Mutating a minibinder against the transcriptional regulator YqjI

The target is the archaeal transcriptional regulator YqjI: MILGGRIGYFSRLRKGDSRLLVLEALKKRPMHGYEVAKEISQMFKGLYQPSPGAIYPTLQWLEDEGYVRTEAVDGRRVYTITGEGLDFLEERREKLARLMEMCNQMMDDERARLLIAGRKLAQTFFMLWSEGDEAKLREAVTVLEDARRKLAELMLR

The starting design is a helical minibinder of 84 residues: GPPTLEEVFIEIVKTIAKTEEETKGESEEDVKDKIADALKELYEKYKDNRRLGLLVLFIMYVVLPDLPPELLPLMMEVEQLPPN

Here is the predicted structure of the unmutated complex.
């Protein structure tokens, strides 16, 4: 039985999930913003690599709410979770735990690597589709046909 | 019968291209929002077919980079549907 629309699920996971992921990363140690992004990516086995456009506004909001504090260390900002931030995270731990458990239980490292490689290939395909000249498109077809044949061969042995 | 993976992939590519053309001149955020809306509609159309639903979700994962955490649980739910 499938309850609720899958589109509704997408809506519920937008901003709130980003805030919880940042706090979960900062539980490990104080970090620079780029380290927070890297830590979140490691939580998702590289499947999700948050952009600066997502991370820094989230850090700013968390600081404004008192969930994170900042210090300048060697000319760079270091973010530390506060006691209030730990409470905020703990109150919402069930939601975060479900997200992380689903990813960990259903995706081994090799499937994650395959999915990441597939995403990168698909992104390059769309760049070629929109911006490629005829010569690049012809070469791309040759590359893709060869890759498809080699992958199909793996399934036979 | 249901459409093939190739037919749905072509439908997705055409939908993205048409949406980009119709939103020419709009901000990047507005274009992304309209692509997301169009792909969500395609997902609703195909969500009860495991292979087709996964194809739409994968393309959303590719073209909507700020949504991957929301997509991963959904992709796993669709994977558990019976094969068609």

The site is mostly helical. It takes in the target's N-terminal stretch around Phe10, Arg14 and Asp17, a patch formed by Phe44, Leu47 and Tyr48, and the surface running from Leu99 to Phe126. All structures and binding outcomes here come from computation, with no experiment behind them. Mutations are always in the binder, and each mutant is compared with the template, the best design at that point.

Mutating Phe9 to Tyr gives a mutant that scores below the starting design. Phe9, in the binder's first helix, rests against target Phe125, whereas the tyrosine version cannot be placed reliably on the target. The only addition is a hydroxyl, which may be costly to bury at an oily contact.

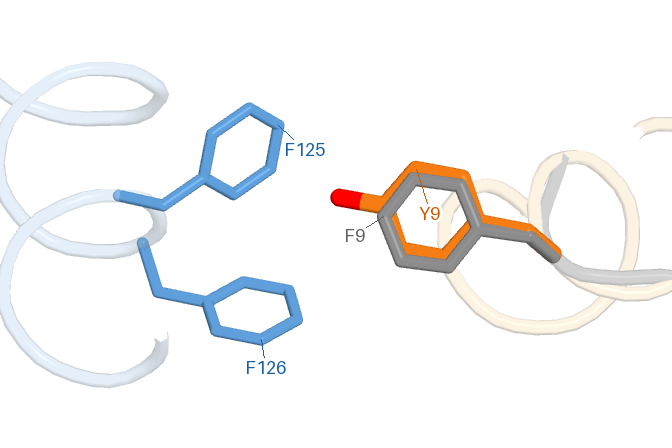
Phe9 to Tyr, overlaid on the template's pose, with the old side chain gray, the new one orange, and target Phe125 and Phe126 blue. These views use one predicted model apiece and draw its polar contacts as dashes; some don't hold up in repeat predictions, and the text doesn't count them.

Leu72 to Phe with Met76 to Ile scores about level with the template, and neither is kept. Both lie in the fourth helix. Phe72 retains target Leu47 and Cys103 but loses Phe44, while Ile76 retains target Met102 and Met106 but loses Cys103 and Met107. This nonpolar surface seems to accept more than one set of hydrophobic shapes.

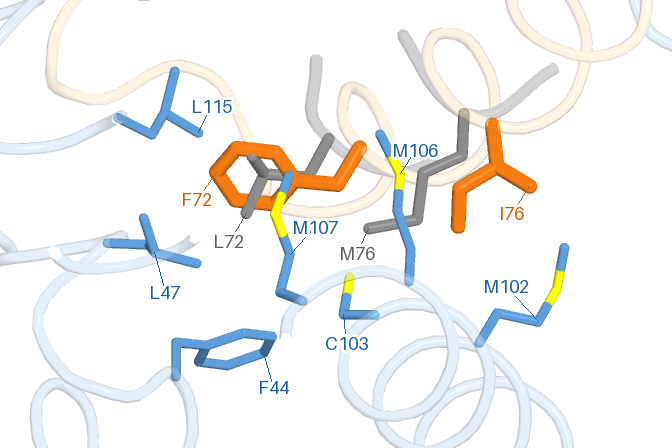
Leu72 to Phe and Met76 to Ile, with target Phe44, Leu47, Met102, Cys103 and Met106.

Val13 to Leu, Val62 to Asp and Pro69 to Trp together are predicted to destabilize the complex. In the template, Val13 meets target Phe126 and Trp129, Val62 sits among target Arg119, Ala122, Gln123 and Phe126, and Pro69 lies against target Phe44 and Tyr48. The mutant has no dependable pose. A buried carboxylate or a crowded indole could be responsible, but the effects cannot be separated.

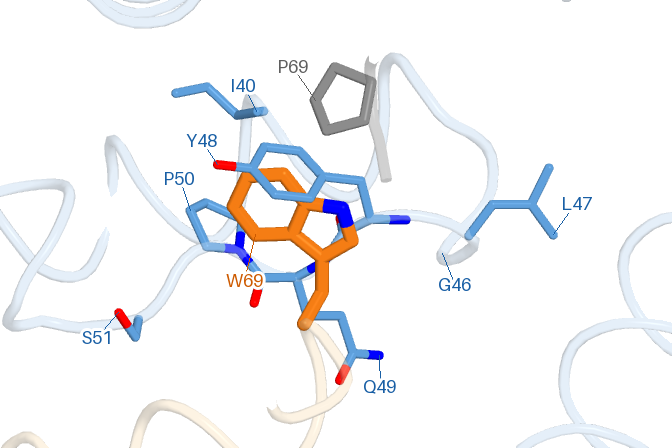
Pro69 to Trp, overlaid on the template's pose near target Leu47, Tyr48 and Gln49.

With Pro68 to Leu and Leu74 to Glu, predicted binding is essentially unchanged, so the template stays. Pro68 touches target Tyr48, and leucine also reaches target Leu47 as the pose shifts. Glu74 keeps its predecessor's contact with target Phe10. Gains and losses elsewhere may roughly cancel.

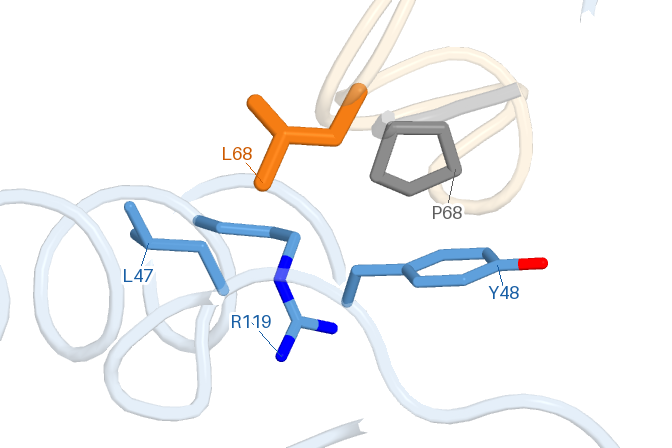
Pro68 to Leu beside target Leu47, Tyr48 and Arg119.

Lys40 to Tyr with Pro68 to Phe scores far above the template and replaces it. In the second helix, Lys40 lies against target Ile7 and Phe10, while tyrosine meets target Tyr9 and Phe10. Phe68 extends beyond the proline's contact with target Tyr48 to target Phe44 and Leu47, and the pose shifts. Broad rings plausibly cover these aromatic patches better than lysine or proline can, though neither mutation can take the credit alone.

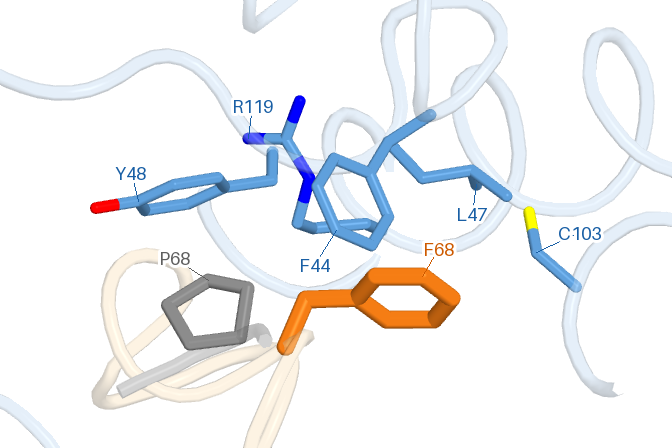
Pro68 to Phe with target Phe44, Leu47 and Tyr48.

The mutant carrying Glu29 to Ala and Phe58 to Val underperforms the new template in silico. Glu29 only grazes target Arg14, and alanine makes no lasting contact. Phe58, in the third helix, spans target Leu115, Gly118, Arg119 and Ala122, of which valine reaches only Leu115. Glycine and alanine leave a hollow on a helix face that a ring can fill, so the lost packing is the likelier cause.

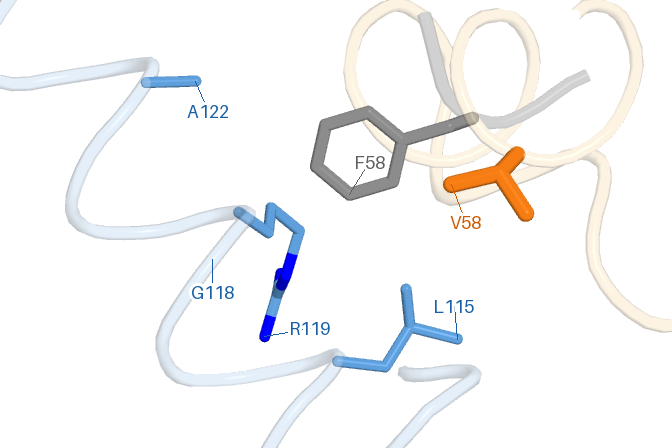
Phe58 to Val with target Leu115, Gly118, Arg119 and Ala122.

Asp66 to Pro is predicted to destabilize the complex severely. Asp66, near the start of the fourth helix, merely brushes target Tyr48 and Gln49, yet the mutant finds no convincing placement. Such light contacts do not explain the result. Proline lacks an amide hydrogen and restricts the backbone, so it may distort this part of the binder.

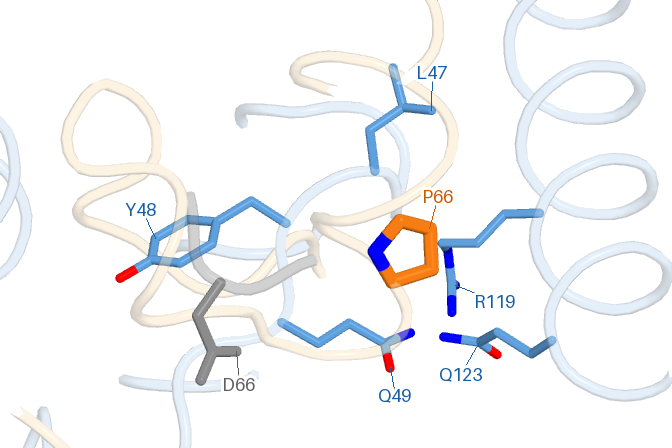
Asp66 to Pro, overlaid on the template's pose near target Tyr48 and Gln49.

Combining Asp30 to Thr, Glu70 to Gln and Glu79 to Asp gives a mutant that is predicted to bind better, and all three are carried forward. Glu70 holds a negative charge close to target Asp17. Neutral glutamine hydrogen-bonds to that aspartate, keeps target Phe10 and Arg14, and adds target Leu13. Asp79 settles against target Met106, which the glutamate hardly reaches, and position 30 has no regular partner in either form. Relief of charge repulsion is the most natural reading, although it is not tested alone.

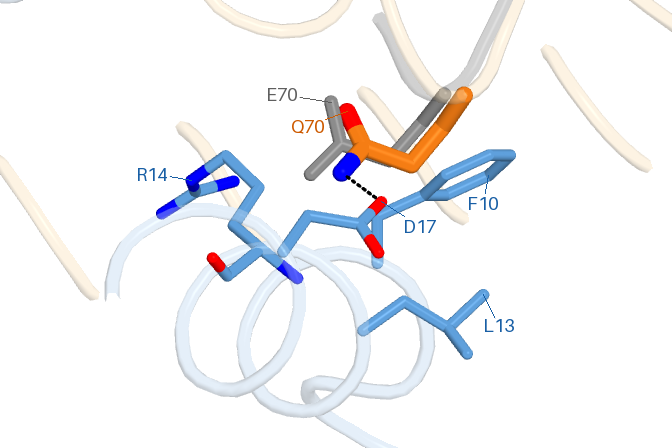
Glu70 to Gln with target Phe10, Leu13, Arg14 and Asp17.

Asp37 to Leu, Pro65 to Thr and Asp79 to Tyr yield a mutant that scores far below the template. Beforehand, Asp37 skims target residues 6 to 9, Pro65 leans on target Arg119, and Asp79 meets target Met106. No trustworthy pose emerges afterward, leaving the cause open. One possibility is that removing the proline loosens the start of the fourth helix.

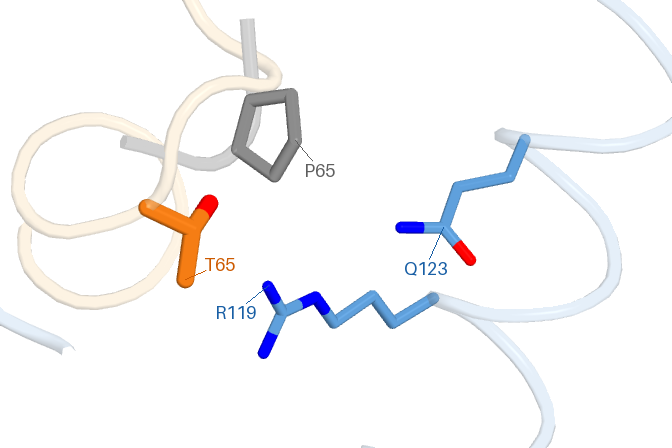
Pro65 to Thr with target Arg119 and Gln123.

When Val62 to Asn is made alone, the modelled interface deteriorates. Asparagine keeps target Arg119 and Ala122 and hydrogen-bonds to the arginine's backbone, but gives up the valine's contacts with target Gln123 and Phe126, including a backbone hydrogen bond to Gln123. Binder Phe9 also leaves target Phe125 and Phe126. The new polar bond apparently does not repay the lost packing.

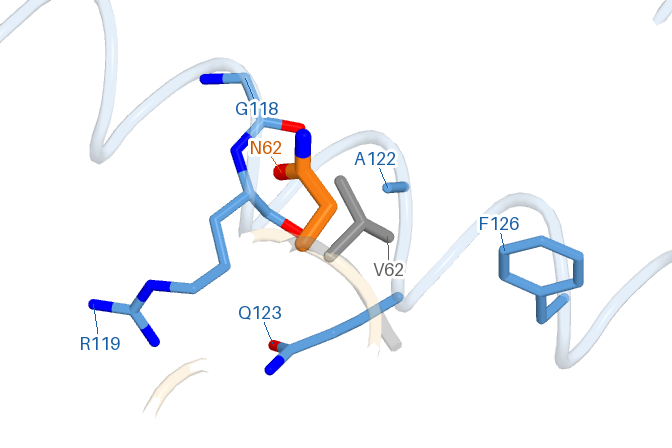
Val62 to Asn with target Arg119, Ala122, Gln123 and Phe126.

Pairing Asp37 to Glu with Val62 to Asn produces a mutant predicted to bind much worse. Asn62 behaves as before, while Glu37 faintly touches target Leu3 and Ile7 in place of target residues 6 to 9. The drop exceeds that for Asn62 alone, suggesting that the longer acid carries its own cost, though these weak contacts do not show why.

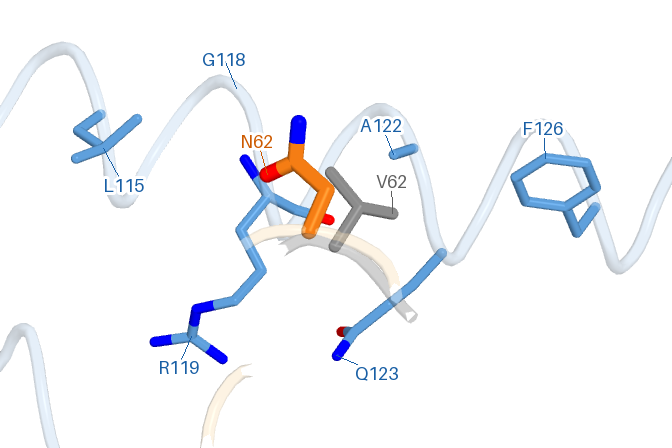
Val62 to Asn in the double mutant, with target Leu115, Arg119, Ala122 and Phe126.

Together, Tyr61 to Phe, Val62 to Leu and Pro73 to Lys underperform in silico. Without its hydroxyl, residue 61 loses side-chain hydrogen bonds to target Arg119 and the backbone of target Leu47, although its own backbone now bonds to the arginine. Leu62 trades target Gln123 and Phe126 for Leu115 and Gly118. Lys73 forms a salt bridge with target Asp17 but abandons the proline's packing against target Leu99 and Met102. Any of these losses could outweigh the new charge pair.

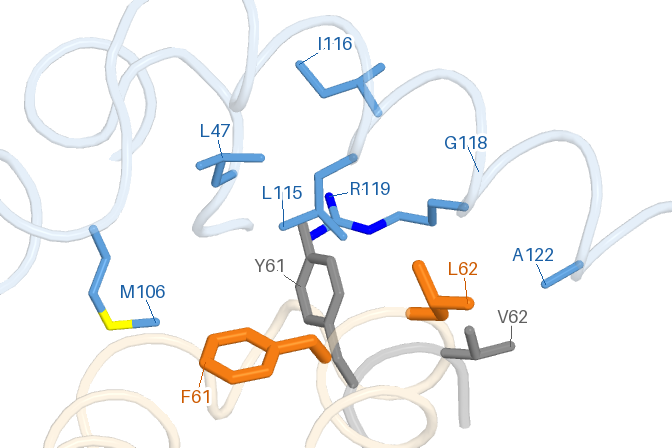
Val62 to Leu and Tyr61 to Phe with target Leu47, Leu115, Gly118 and Arg119.

The mutant with Phe9 to Leu, Ile10 to Val and Phe58 to Tyr scores far below the template. There, Phe9 contacts target Phe125 and Phe126, Ile10 contacts target Trp129, and Phe58 covers the surface around target Gly118. The mutant's placement is too uncertain to read. Smaller side chains in the first helix and a buried hydroxyl at position 58 are both plausible causes.

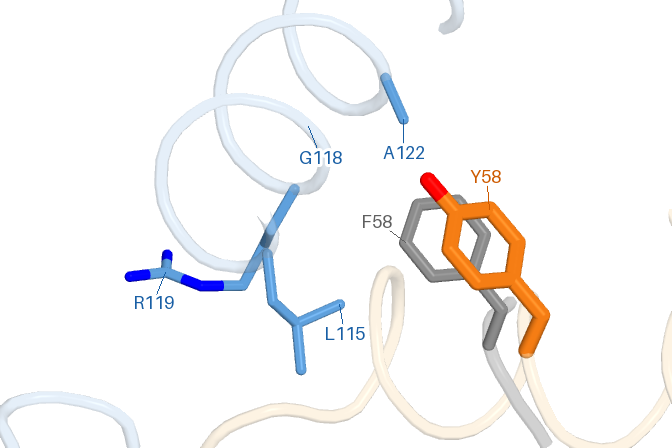
Phe58 to Tyr, overlaid on the template's pose with target Leu115, Gly118, Arg119 and Ala122.

After Leu72 to Pro and Pro73 to Ile, the modelled interface deteriorates sharply. Ile73 preserves the contacts with target Leu99 and Met102, but Pro72 loses both, keeping target Cys103 and adding target Phe44. Nearby, binder Phe68 loses target Leu47 and binder Gln70 loses target Phe10. Moving the proline may disturb the fourth helix by more than new polar contacts with target Ser11 and Lys15 can offset.

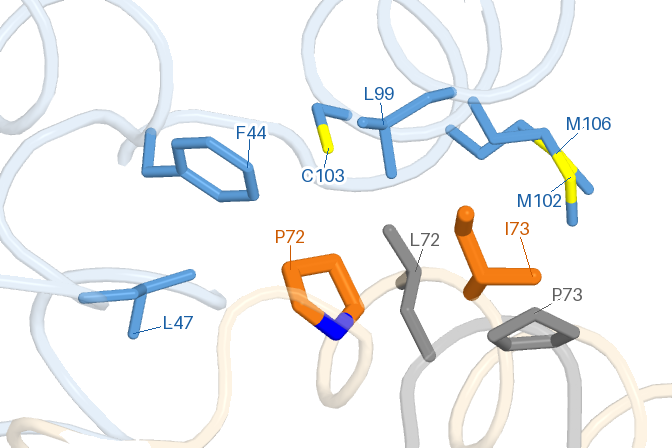
Leu72 to Pro and Pro73 to Ile with target Phe44, Leu99, Met102 and Cys103.

Met76 to Phe outperforms the template in silico and is kept. Both side chains touch target Met102, Gln105 and Met106, so a change of partners cannot explain the gain. A rigid ring may fit more snugly against the target's methionines, whose sulfur atoms interact well with aromatics, and it has less freedom to lose on burial.

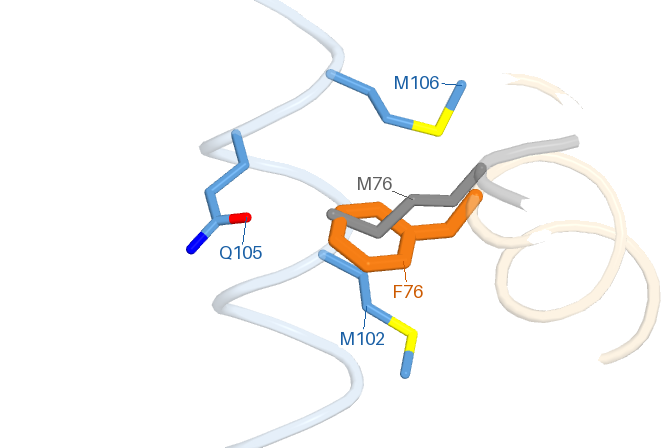
Met76 to Phe with target Met102, Gln105 and Met106.

Asp37 to Thr, Glu41 to Leu and Leu72 to Tyr are jointly predicted to destabilize the complex greatly. In this template, Asp37 lies against target Arg6 and Ile7 and hydrogen-bonds to the backbone of target Ile7 and Gly8. Threonine retains only the packing against Ile7. Leu41 gains a contact with target Leu3, Tyr72 loses target Phe44, and binder Tyr40 loses target Tyr9. A weaker hold on the target's N-terminal loop is a reasonable inference, though a hydroxyl in the nonpolar surroundings of position 72 may contribute.

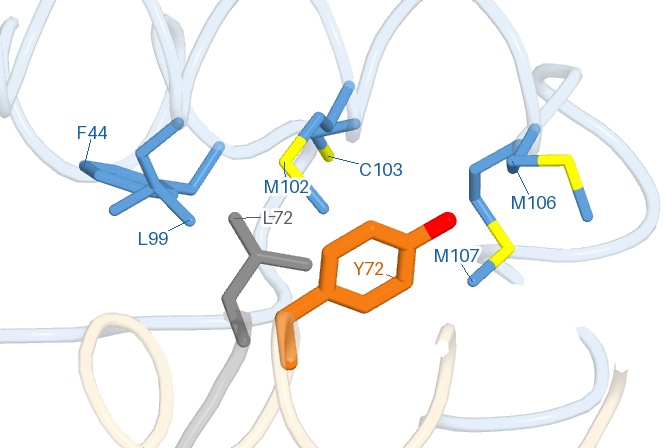
Leu72 to Tyr with target Phe44, Leu99, Met102 and Cys103.

A mutant combining Leu67 to Val, Met75 to Leu and Asp79 to Asn is predicted to bind worse. The shorter Val67 keeps target Phe10 but not target Arg14. Leu75 still touches target Met106, while Asn79 drifts away from it, and binder Leu72 loses target Met102. Small packing losses along the fourth helix probably add up.

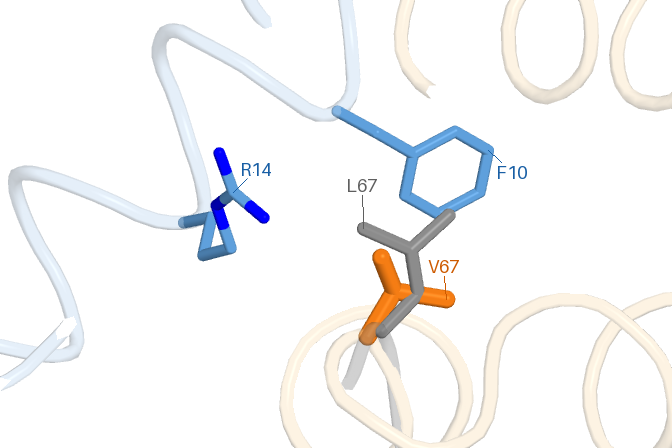
Leu67 to Val with target Phe10 and Arg14.

The best design overall carries Asp30 to Thr, Lys40 to Tyr, Pro68 to Phe, Glu70 to Gln, Met76 to Phe and Glu79 to Asp. It scores far above the start and has a confidently predicted interface. Its sequence is: GPPTLEEVFIEIVKTIAKTEEETKGESEETVKDKIADALYELYEKYKDNRRLGLLVLFIMYVVLPDLFPQLLPLMFEVDQLPPN

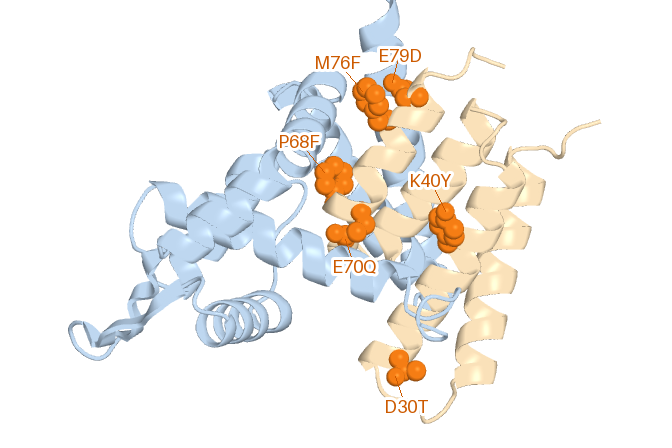
The final complex, with the target pale blue, the binder pale orange, and side chains that differ from the start as orange spheres.

The predictions favor a binder that lays aromatic rings on this target's nonpolar patches: Tyr40 on target Tyr9 and Phe10, Phe58 over target Gly118 and Ala122, Phe68 on target Phe44, Leu47 and Tyr48, and Phe76 against target Met102 and Met106. Among the gains, only Phe76 is isolated by a single mutation. Around these rings, the models prefer a binder with phenylalanine at 9, a compact valine at 62, and leucine or perhaps phenylalanine at 72.

Polar groups are favored where they have a matching partner: neutral Gln70 beside target Asp17, the Tyr61 hydroxyl by target Leu47 and Arg119, and the short Asp37 at the backbone of target Ile7 and Gly8. Single mutants argue against tyrosine at binder position 9, asparagine at 62 and proline at 66. Less directly, combined mutants argue against an acid at 70, proline or tyrosine at 72, and replacing binder Asp37 or Phe58.